# Editing a minibinder against HypA

The starting design was an 85-residue minibinder set against the N-terminal region and neighboring helices of bacterial hydrogenase maturation factor HypA. All structures and binding effects described here came from prediction, not laboratory measurement.

Target sequence: MHEFSIADAIVRATQEVVQTNGGGKVNQIHLRIGELRQVVPDALLFAFDILKQDTPLSEASLQWETVPAQVRCKVCGNEYRPKDVFWECPSCGAMGAEVVAGEELEIVAITLMEGSDGD

Starting design: NARDEILEVLDEALDEAMEHGKDGRAKISLVLEDDDGNEYEIDFTFRIHFDDDGRPVGLTFDDDDDDFDFADFDVVEVDAEFEFD

This is the structural model for those sequences.
């Protein structure tokens, strides 16, 4: 689990965006987080609540959508959702696939509080 | 750097505490090295607190007034010890 590291990356990236755009207090951060990141929601929210203190994010809420895992068989090219850690291709039985989706960690929107600096 | 090492220990402490579902204490010991090759040992102790539903709800440190700036130091060694209540 890397929830503190993920939360730190979110906080730092959000601060840079806010500073580049003239400051202000953050209201909400929307993310896309890949299923393969194996994030535990309560742990991520806890880590974010710790790391956001004394920043423009101190009153911000964090929301995200989970992107389902999708892989492509390196042997036959079949795309499938992995059901376990072995990634056995359901079409040809080969082991070995590349990730198509499910490793995302993206900030897709940041909203500022009404009446913040730079409003 | 020292910040990244501390974050990794926090991640490990949270993982261990959530696996056991109980309040826990972690002691983190860092050995830092400056540009002159001097080594310093620095200790942090913190507790992770859980509610009755097993959700993490608090983090407390024994010493919040450390003026030591880790930015100019290389991390030579990291030790962490976990203890559960």
């Amino acid at each position: 689990m890397h929830e503190f590291s993920i939360a730190d990356a979110i906080v730092r990236a959000t601060q840079e965006v806010v500073q580049t755009n003239g400051g202000g207090k953050v209201n909400q951060i929307h993310l896309r987080i890949g299923e393969l990141r194996q994030v535990v929601p309560d742990a991520l929210l806890f880590a974010f609540d710790i790391l956001k203190q004394d920043t423009p994010l101190s009153e911000a809420s964090l929301q995200w959508e989970t992107v389902p895992a999708q892989v492509r068989c390196k042997v036959c090219g079949n795309e499938y959702r992995p059901k376990d850690v072995f990634w056995e291709c359901p079409s040809c039985g080969a082991m070995g696939a590349e990730v198509v989706a499910g490793e995302e960690l993206e900030i897709v929107a940041i909203t500022l509080m009404e009446g913040s600096d730079g409003d | 750097n020292a910040r990244d090492e501390i974050l990794e220990v926090l991640d490990e402490a949270l993982d261990e505490a959530m696996e056991h579902g109980k309040d826990g204490r972690a002691k983190i010991s860092l050995v830092l090295e400056d540009d002159d090759g001097n080594e310093y040992e620095i200790d942090f102790t913190f507790r992770i607190h859980f509610d009755d539903d097993g959700r993490p709800v608090g983090l407390t440190f024994d010493d919040d007034d450390d003026d030591f700036d880790f930015a100019d130091f290389d991390v030579v060694e990291v030790d962490a010890e976990f203890e559960f209540d």

The binder's first helix supplied most of the interface. Its D11 hydrogen-bonded to target S5 and the backbone of target E3, F4 and S5, while its R3 formed a salt bridge with target D8. Binder L7 lay against target D8, L10 against target F4, and L14 against target F4, A43 and F46. From the binder's strands and a loop, I48, R55, P56 and L59 together covered target D42, F46 and I50.

## Design 1: G58→K

The modeled complex suggested that G58→K left binding about unchanged from the starting design. In the binder's third strand, lysine only grazed target F46, as glycine had. Elsewhere, binder M18 gained contact with target M1 and binder R55 formed a salt bridge with target D42, while binder L14 lost target F46. The edit was not kept.

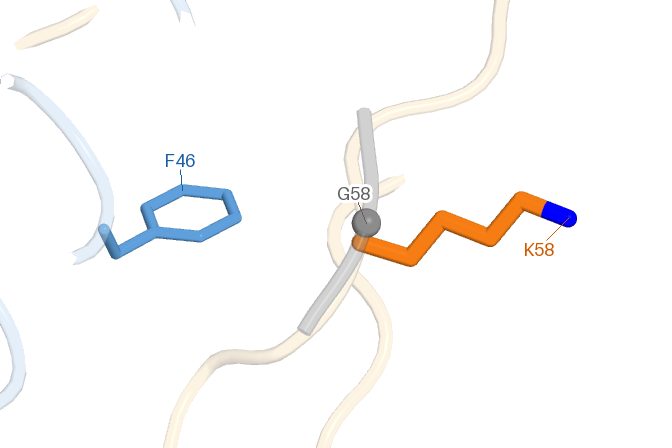
G58→K near target F46, with the old side chain in gray, the new one in orange and target residues in blue. Each close-up shows one of several predicted models, with close polar atoms joined by dashes; the discussion ignores those that don't recur across predictions.

## Design 2: L59→Q

With L59→Q engineered into the binder, the target was predicted to find it a looser partner. This third-strand leucine had rested on target F46 and I50, whereas the glutamine variant could not be placed reliably. A polar amide probably suited that hydrophobic patch poorly, and leucine stayed.

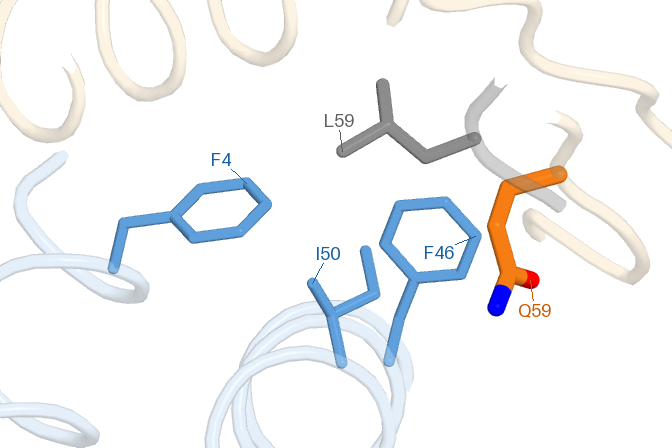
L59→Q with target F4, F46 and I50.

## Design 3: D11→Y

When D11→Y was made, predicted binding was poorer, and the edit was dropped. No dependable complex emerged. Aspartate had accepted hydrogen bonds at the start of the target's first helix, where exposed backbone NH groups typically welcome a carboxylate. A bulky, neutral tyrosine was unlikely to reproduce that arrangement.

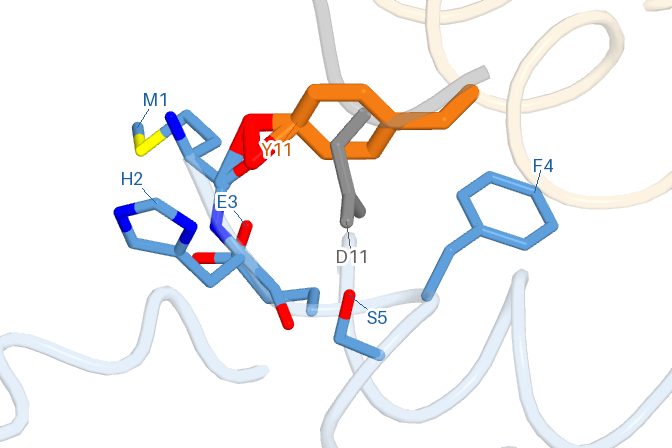
D11→Y with target M1, H2, E3, F4 and S5.

## Design 4: A71→D

Given A71→D, the binder was expected to bind much as before. Neither residue at this loop position made steady contact with the target. The salt bridge between binder R55 and target D42 appeared again without an evident benefit, and the starting design remained the running best.

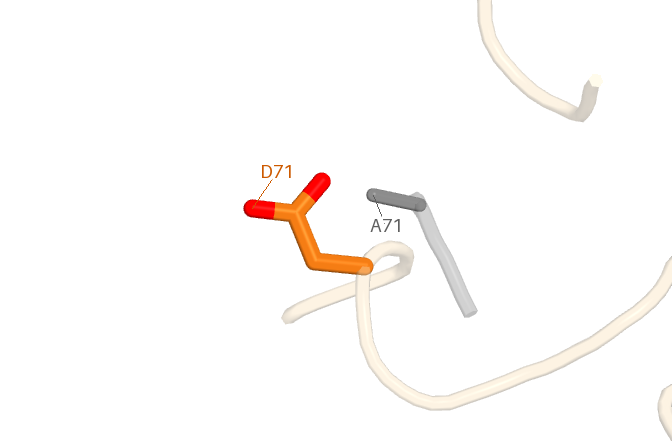
A71→D, with no target residue close enough to be drawn.

## Design 5: M18→E

Modeling suggested that M18→E loosened binding relative to the running best. This first-helix methionine had lightly touched target V40 and A43, and the glutamate variant had no reliable placement. Losing a flexible hydrophobic side chain beside those nonpolar residues may have been the cost. Methionine was retained.

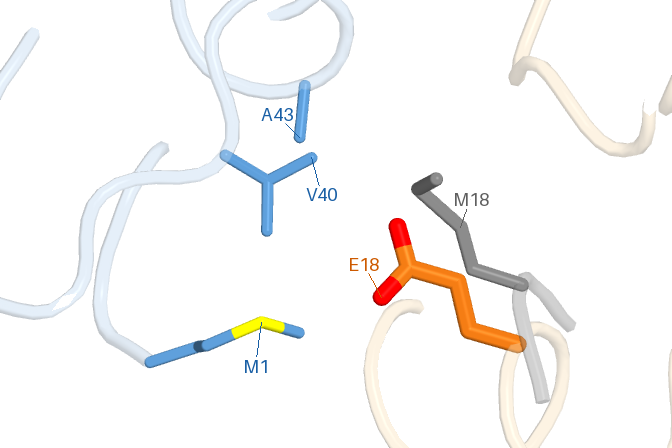
M18→E with target M1, V40 and A43.

## Design 6: D11→E

A binder carrying D11→E was predicted to be a weaker partner for the target. Its position in the complex became uncertain, although the edit preserved the charge and added only a methylene group. The hydrogen bonds to target E3, F4 and S5 therefore seemed to depend on aspartate's exact reach. The edit was discarded.

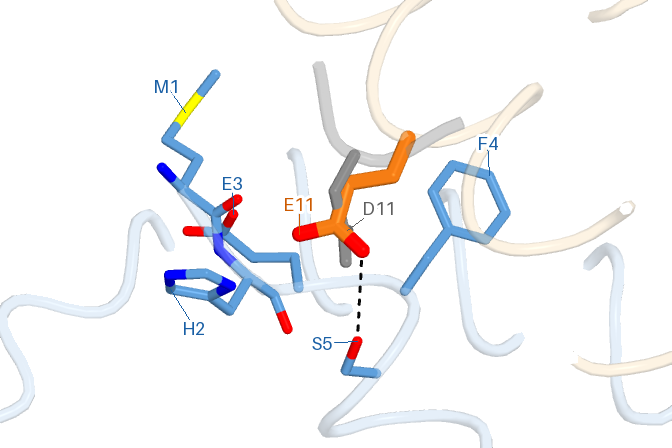
D11→E with target M1, H2, E3, F4 and S5.

## Design 7: R3→W and D15→G

With R3→W and D15→G made together, computed binding was better, and this design became the running best. Arginine had paired with target D8 but also sat near the like-charged target R12. Tryptophan hydrogen-bonded to D8, removed that possible repulsion and added packing on target L51. Farther along the first helix, glycine only brushed target M1, as aspartate had.

Binder D11 and M18 also gained contact with target M1, and binder R55 formed its salt bridge with target D42. The tryptophan contacts offered a plausible explanation, but neither edit was tested alone.

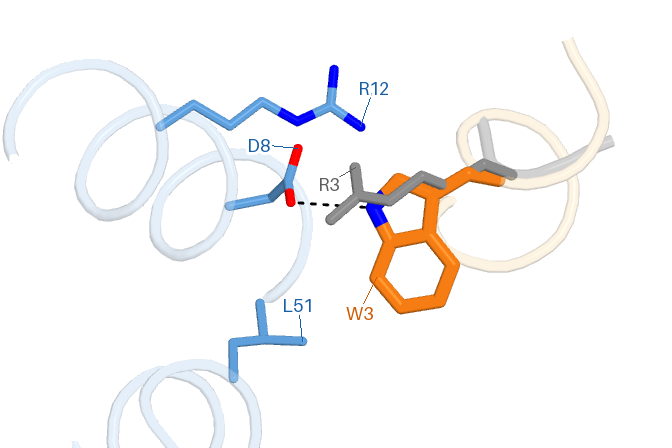
R3→W with target D8, R12 and L51.

## Design 8: F50→L

Given F50→L, the binder was predicted to bind better, and the edit was carried forward. Neither side chain at this second-strand position steadily touched the target, so contacts did not explain the gain. The smaller residue may have altered packing within the binder.

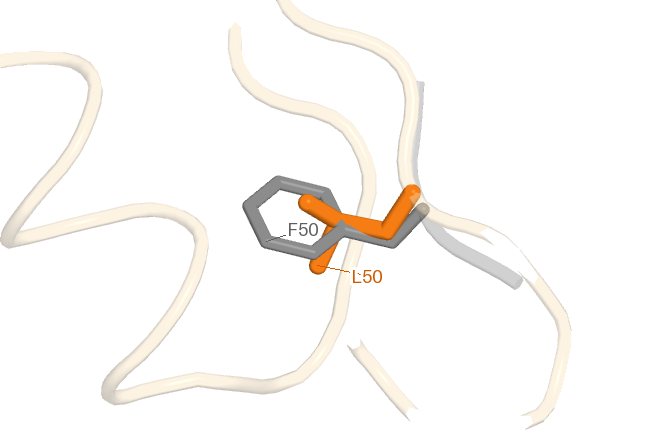
F50→L, with no target residue close enough to be drawn.

## Design 9: L10→D and R55→K

Modeling indicated that L10→D with R55→K greatly loosened binding, and both were rejected. Binder L10 had packed on target F4, and binder R55 had formed a salt bridge with target D42. The variant gave no trustworthy complex. A carboxylate beside an aromatic ring seemed more disruptive than an exchange of positive side chains, but the two effects were not separated.

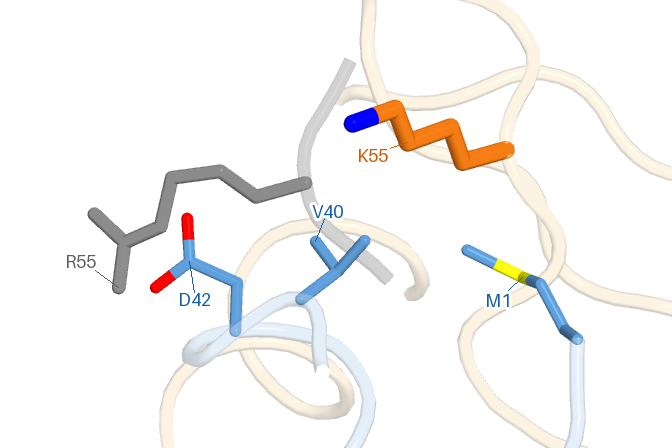
R55→K laid onto the earlier design's pose, with target M1, V40 and D42.

## Design 10: M18→G

With M18→G built in, the target was expected to find the binder a far looser partner. In the running best, methionine lay against target M1 and A43, and without it the binder could not be positioned with confidence. Glycine removed that packing and may also have destabilized the helix. As with glutamate, the result suggested a need for nonpolar bulk, and methionine stayed.

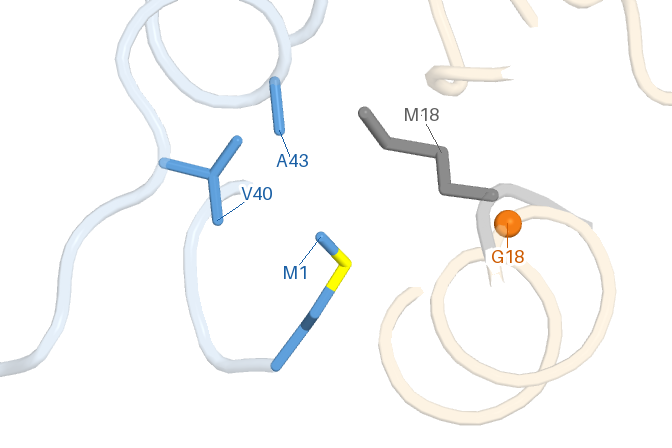
M18→G laid onto the earlier design's pose, with target M1, V40 and A43.

## Design 11: D11→L

When D11→L was made, predicted binding was much poorer, and no reliable arrangement was found. Leucine resembles aspartate in shape, but its side chain could not accept hydrogen bonds from target S5 or the neighboring backbone. Any relief of repulsion from target E3 apparently failed to compensate. The edit was not kept.

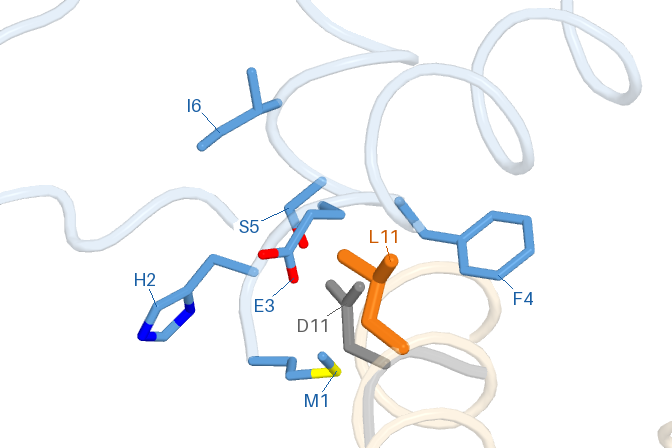
D11→L laid onto the earlier design's pose, with target M1 through I6.

## Design 12: E41→D

Given E41→D, the binder was expected to bind about as well as the running best. This second-strand position kept its charge and remained without steady target contact. Binder L7 picked up packing on target L51, to no clear advantage, and the edit was set aside.

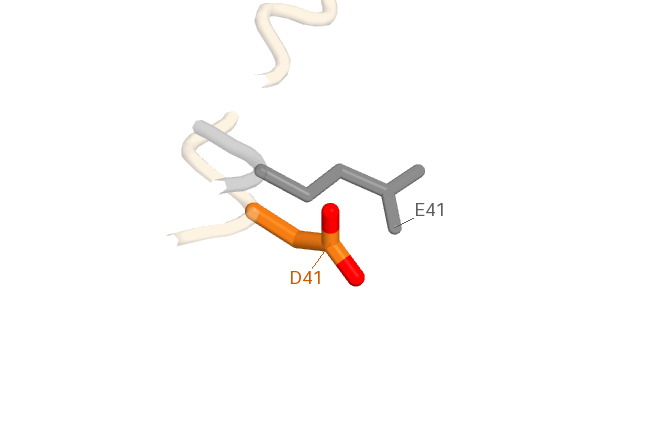
E41→D, with no target residue close enough to be drawn.

## Design 13: A13→L

The modeled complex suggested that A13→L tightened binding, making this design the running best. Neither residue at this first-helix position steadily contacted the target. However, binder L59 regained packing on target F46, a contact seen in the starting design. Leucine may have filled space inside the binder and steadied its binding face.

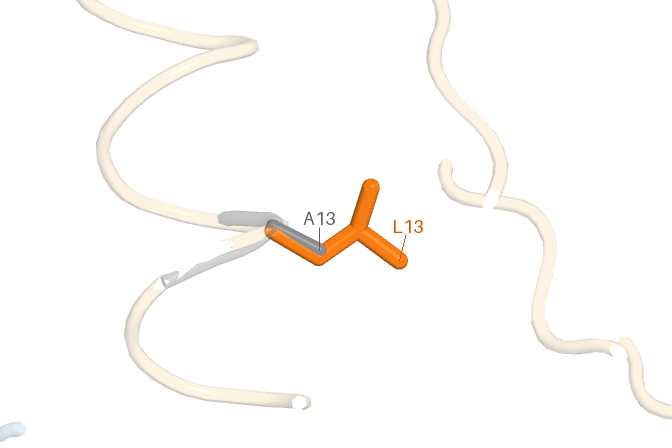
A13→L, with no target residue close enough to be drawn.

## Design 14: G58→K and A71→D

With G58→K and A71→D engineered in together, the binder was predicted to be an essentially unchanged partner. Binder position 58 still only skimmed target F46, and position 71 stayed clear of the target. This matched the earlier results for each edit alone, and neither was adopted.

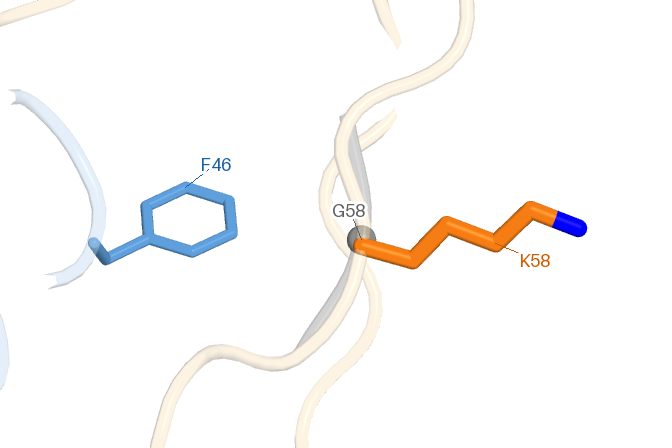
G58→K with target F46.

## Design 15: G24→A and D72→L

When G24→A and D72→L were made, computed binding was poorer, and both were dropped. Neither the first-strand position 24 nor the loop position 72 had steady target contact before or after. Binder L59 nevertheless lost its packing on target F46. This suggested an indirect shift in the binder, which could not be assigned to either edit.

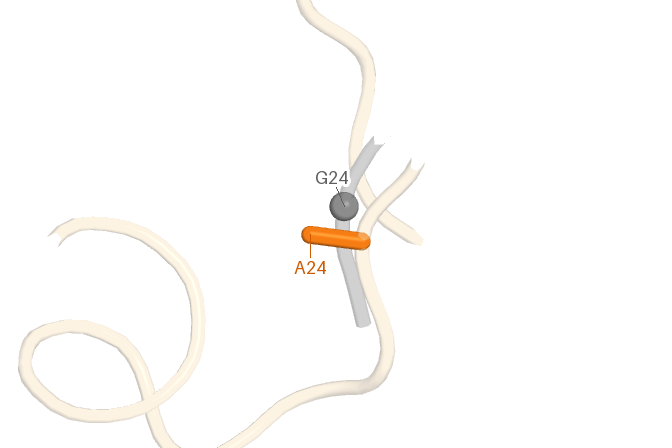
G24→A, with no target residue close enough to be drawn.

## Design 16: D11→F

Given D11→F, the binder was predicted to bind far worse, and aspartate was retained. The variant had no well-defined position on the target. Phenylalanine might have offered packing against target F4, but its ring could not replace the hydrogen bonds. Like the other replacements here, it pointed to a site needing a short carboxylate.

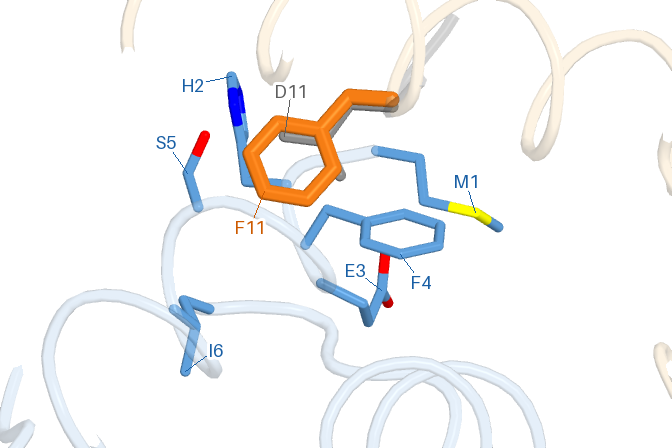
D11→F laid onto the earlier design's pose, with target M1 through I6.

## Design 17: G15→S and V75→A

Modeling suggested that G15→S with V75→A made little difference to binding. Serine packed on target M1, which glycine had only brushed, but binder D11 lost its own contact with that residue. Position 75, in the binder's fourth strand, stayed off the interface. One contact seemed to have been traded for another, and neither edit was kept.

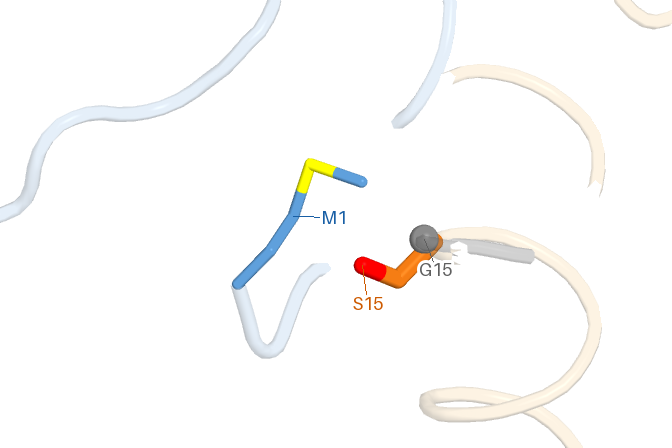
G15→S with target M1.

## Design 18: A71→D

With A71→D engineered alone into the running best, the target was expected to find it a similar partner. The loop residue again made no steady target contact, so the added charge presumably had little to interact with. Alanine stayed.

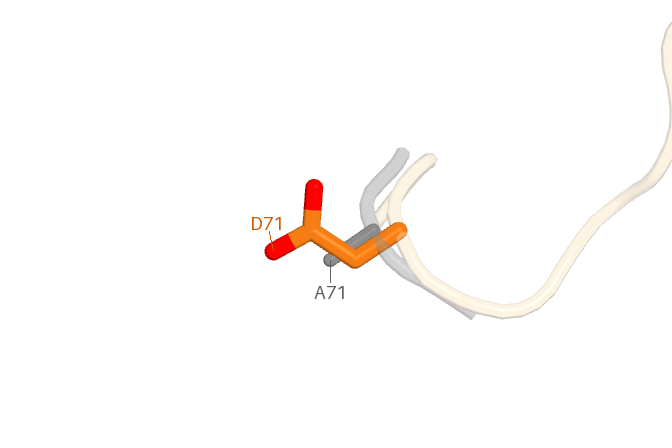
A71→D, with no target residue close enough to be drawn.

## Design 19: K27→D

When K27→D was made, predicted binding was comparable. The edit reversed a charge in the binder's first strand, but neither side chain steadily contacted the target, which probably accounted for the tolerance. It was not carried forward.

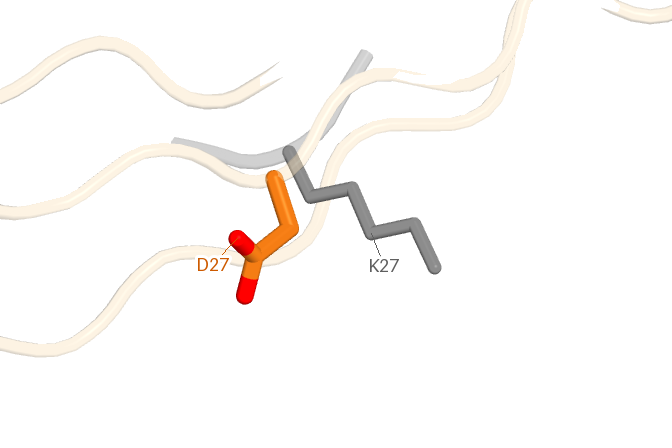
K27→D, with no target residue close enough to be drawn.

## The final design

The best design overall was design 13, which carried R3→W, A13→L, D15→G and F50→L. It was predicted to bind far better than the starting design, with a confidently modeled interface.

Final design: NAWDEILEVLDELLGEAMEHGKDGRAKISLVLEDDDGNEYEIDFTFRIHLDDDGRPVGLTFDDDDDDFDFADFDVVEVDAEFEFD

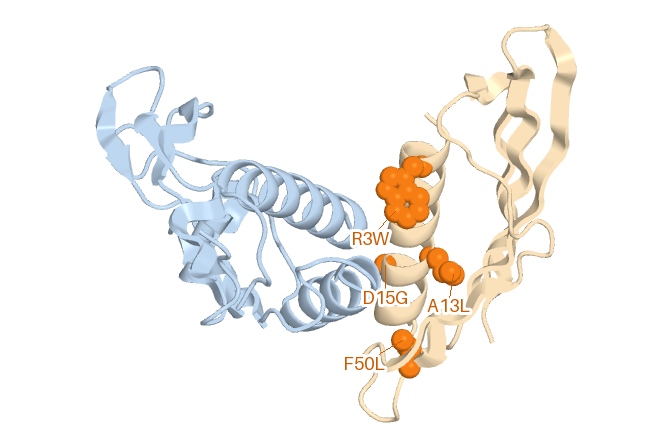
The final complex, with the target in pale blue, the binder in pale orange and side chains that differ from the start as orange spheres.

## What the target wants from a binder

The predictions favored aspartate at binder position 11, hydrogen-bonded to target S5 and the backbone of target E3, F4 and S5. Glutamate, tyrosine, leucine and phenylalanine all weakened predicted binding.

Around that anchor, the models favored hydrophobic coverage. Binder L7, L10, L14 and L59 surrounded target F4, while L14, P56 and L59 covered target F46. Binder L59 also reached target I50, and binder M18 rested on target A43. At the edges, binder R55 paired with target D42, and binder W3 combined a hydrogen bond to target D8 with packing on target L51, although tryptophan's benefit was seen only alongside D15→G.

Away from the interface, leucine was favored at binder positions 13 and 50, possibly through internal packing, whereas charge changes at positions 27, 58 and 71 had little effect. The predictions argued against replacing D11, making position 59 polar, or putting an acid or glycine at position 18. They also disfavored two pairs whose members were never tested separately: L10→D with R55→K, and G24→A with D72→L.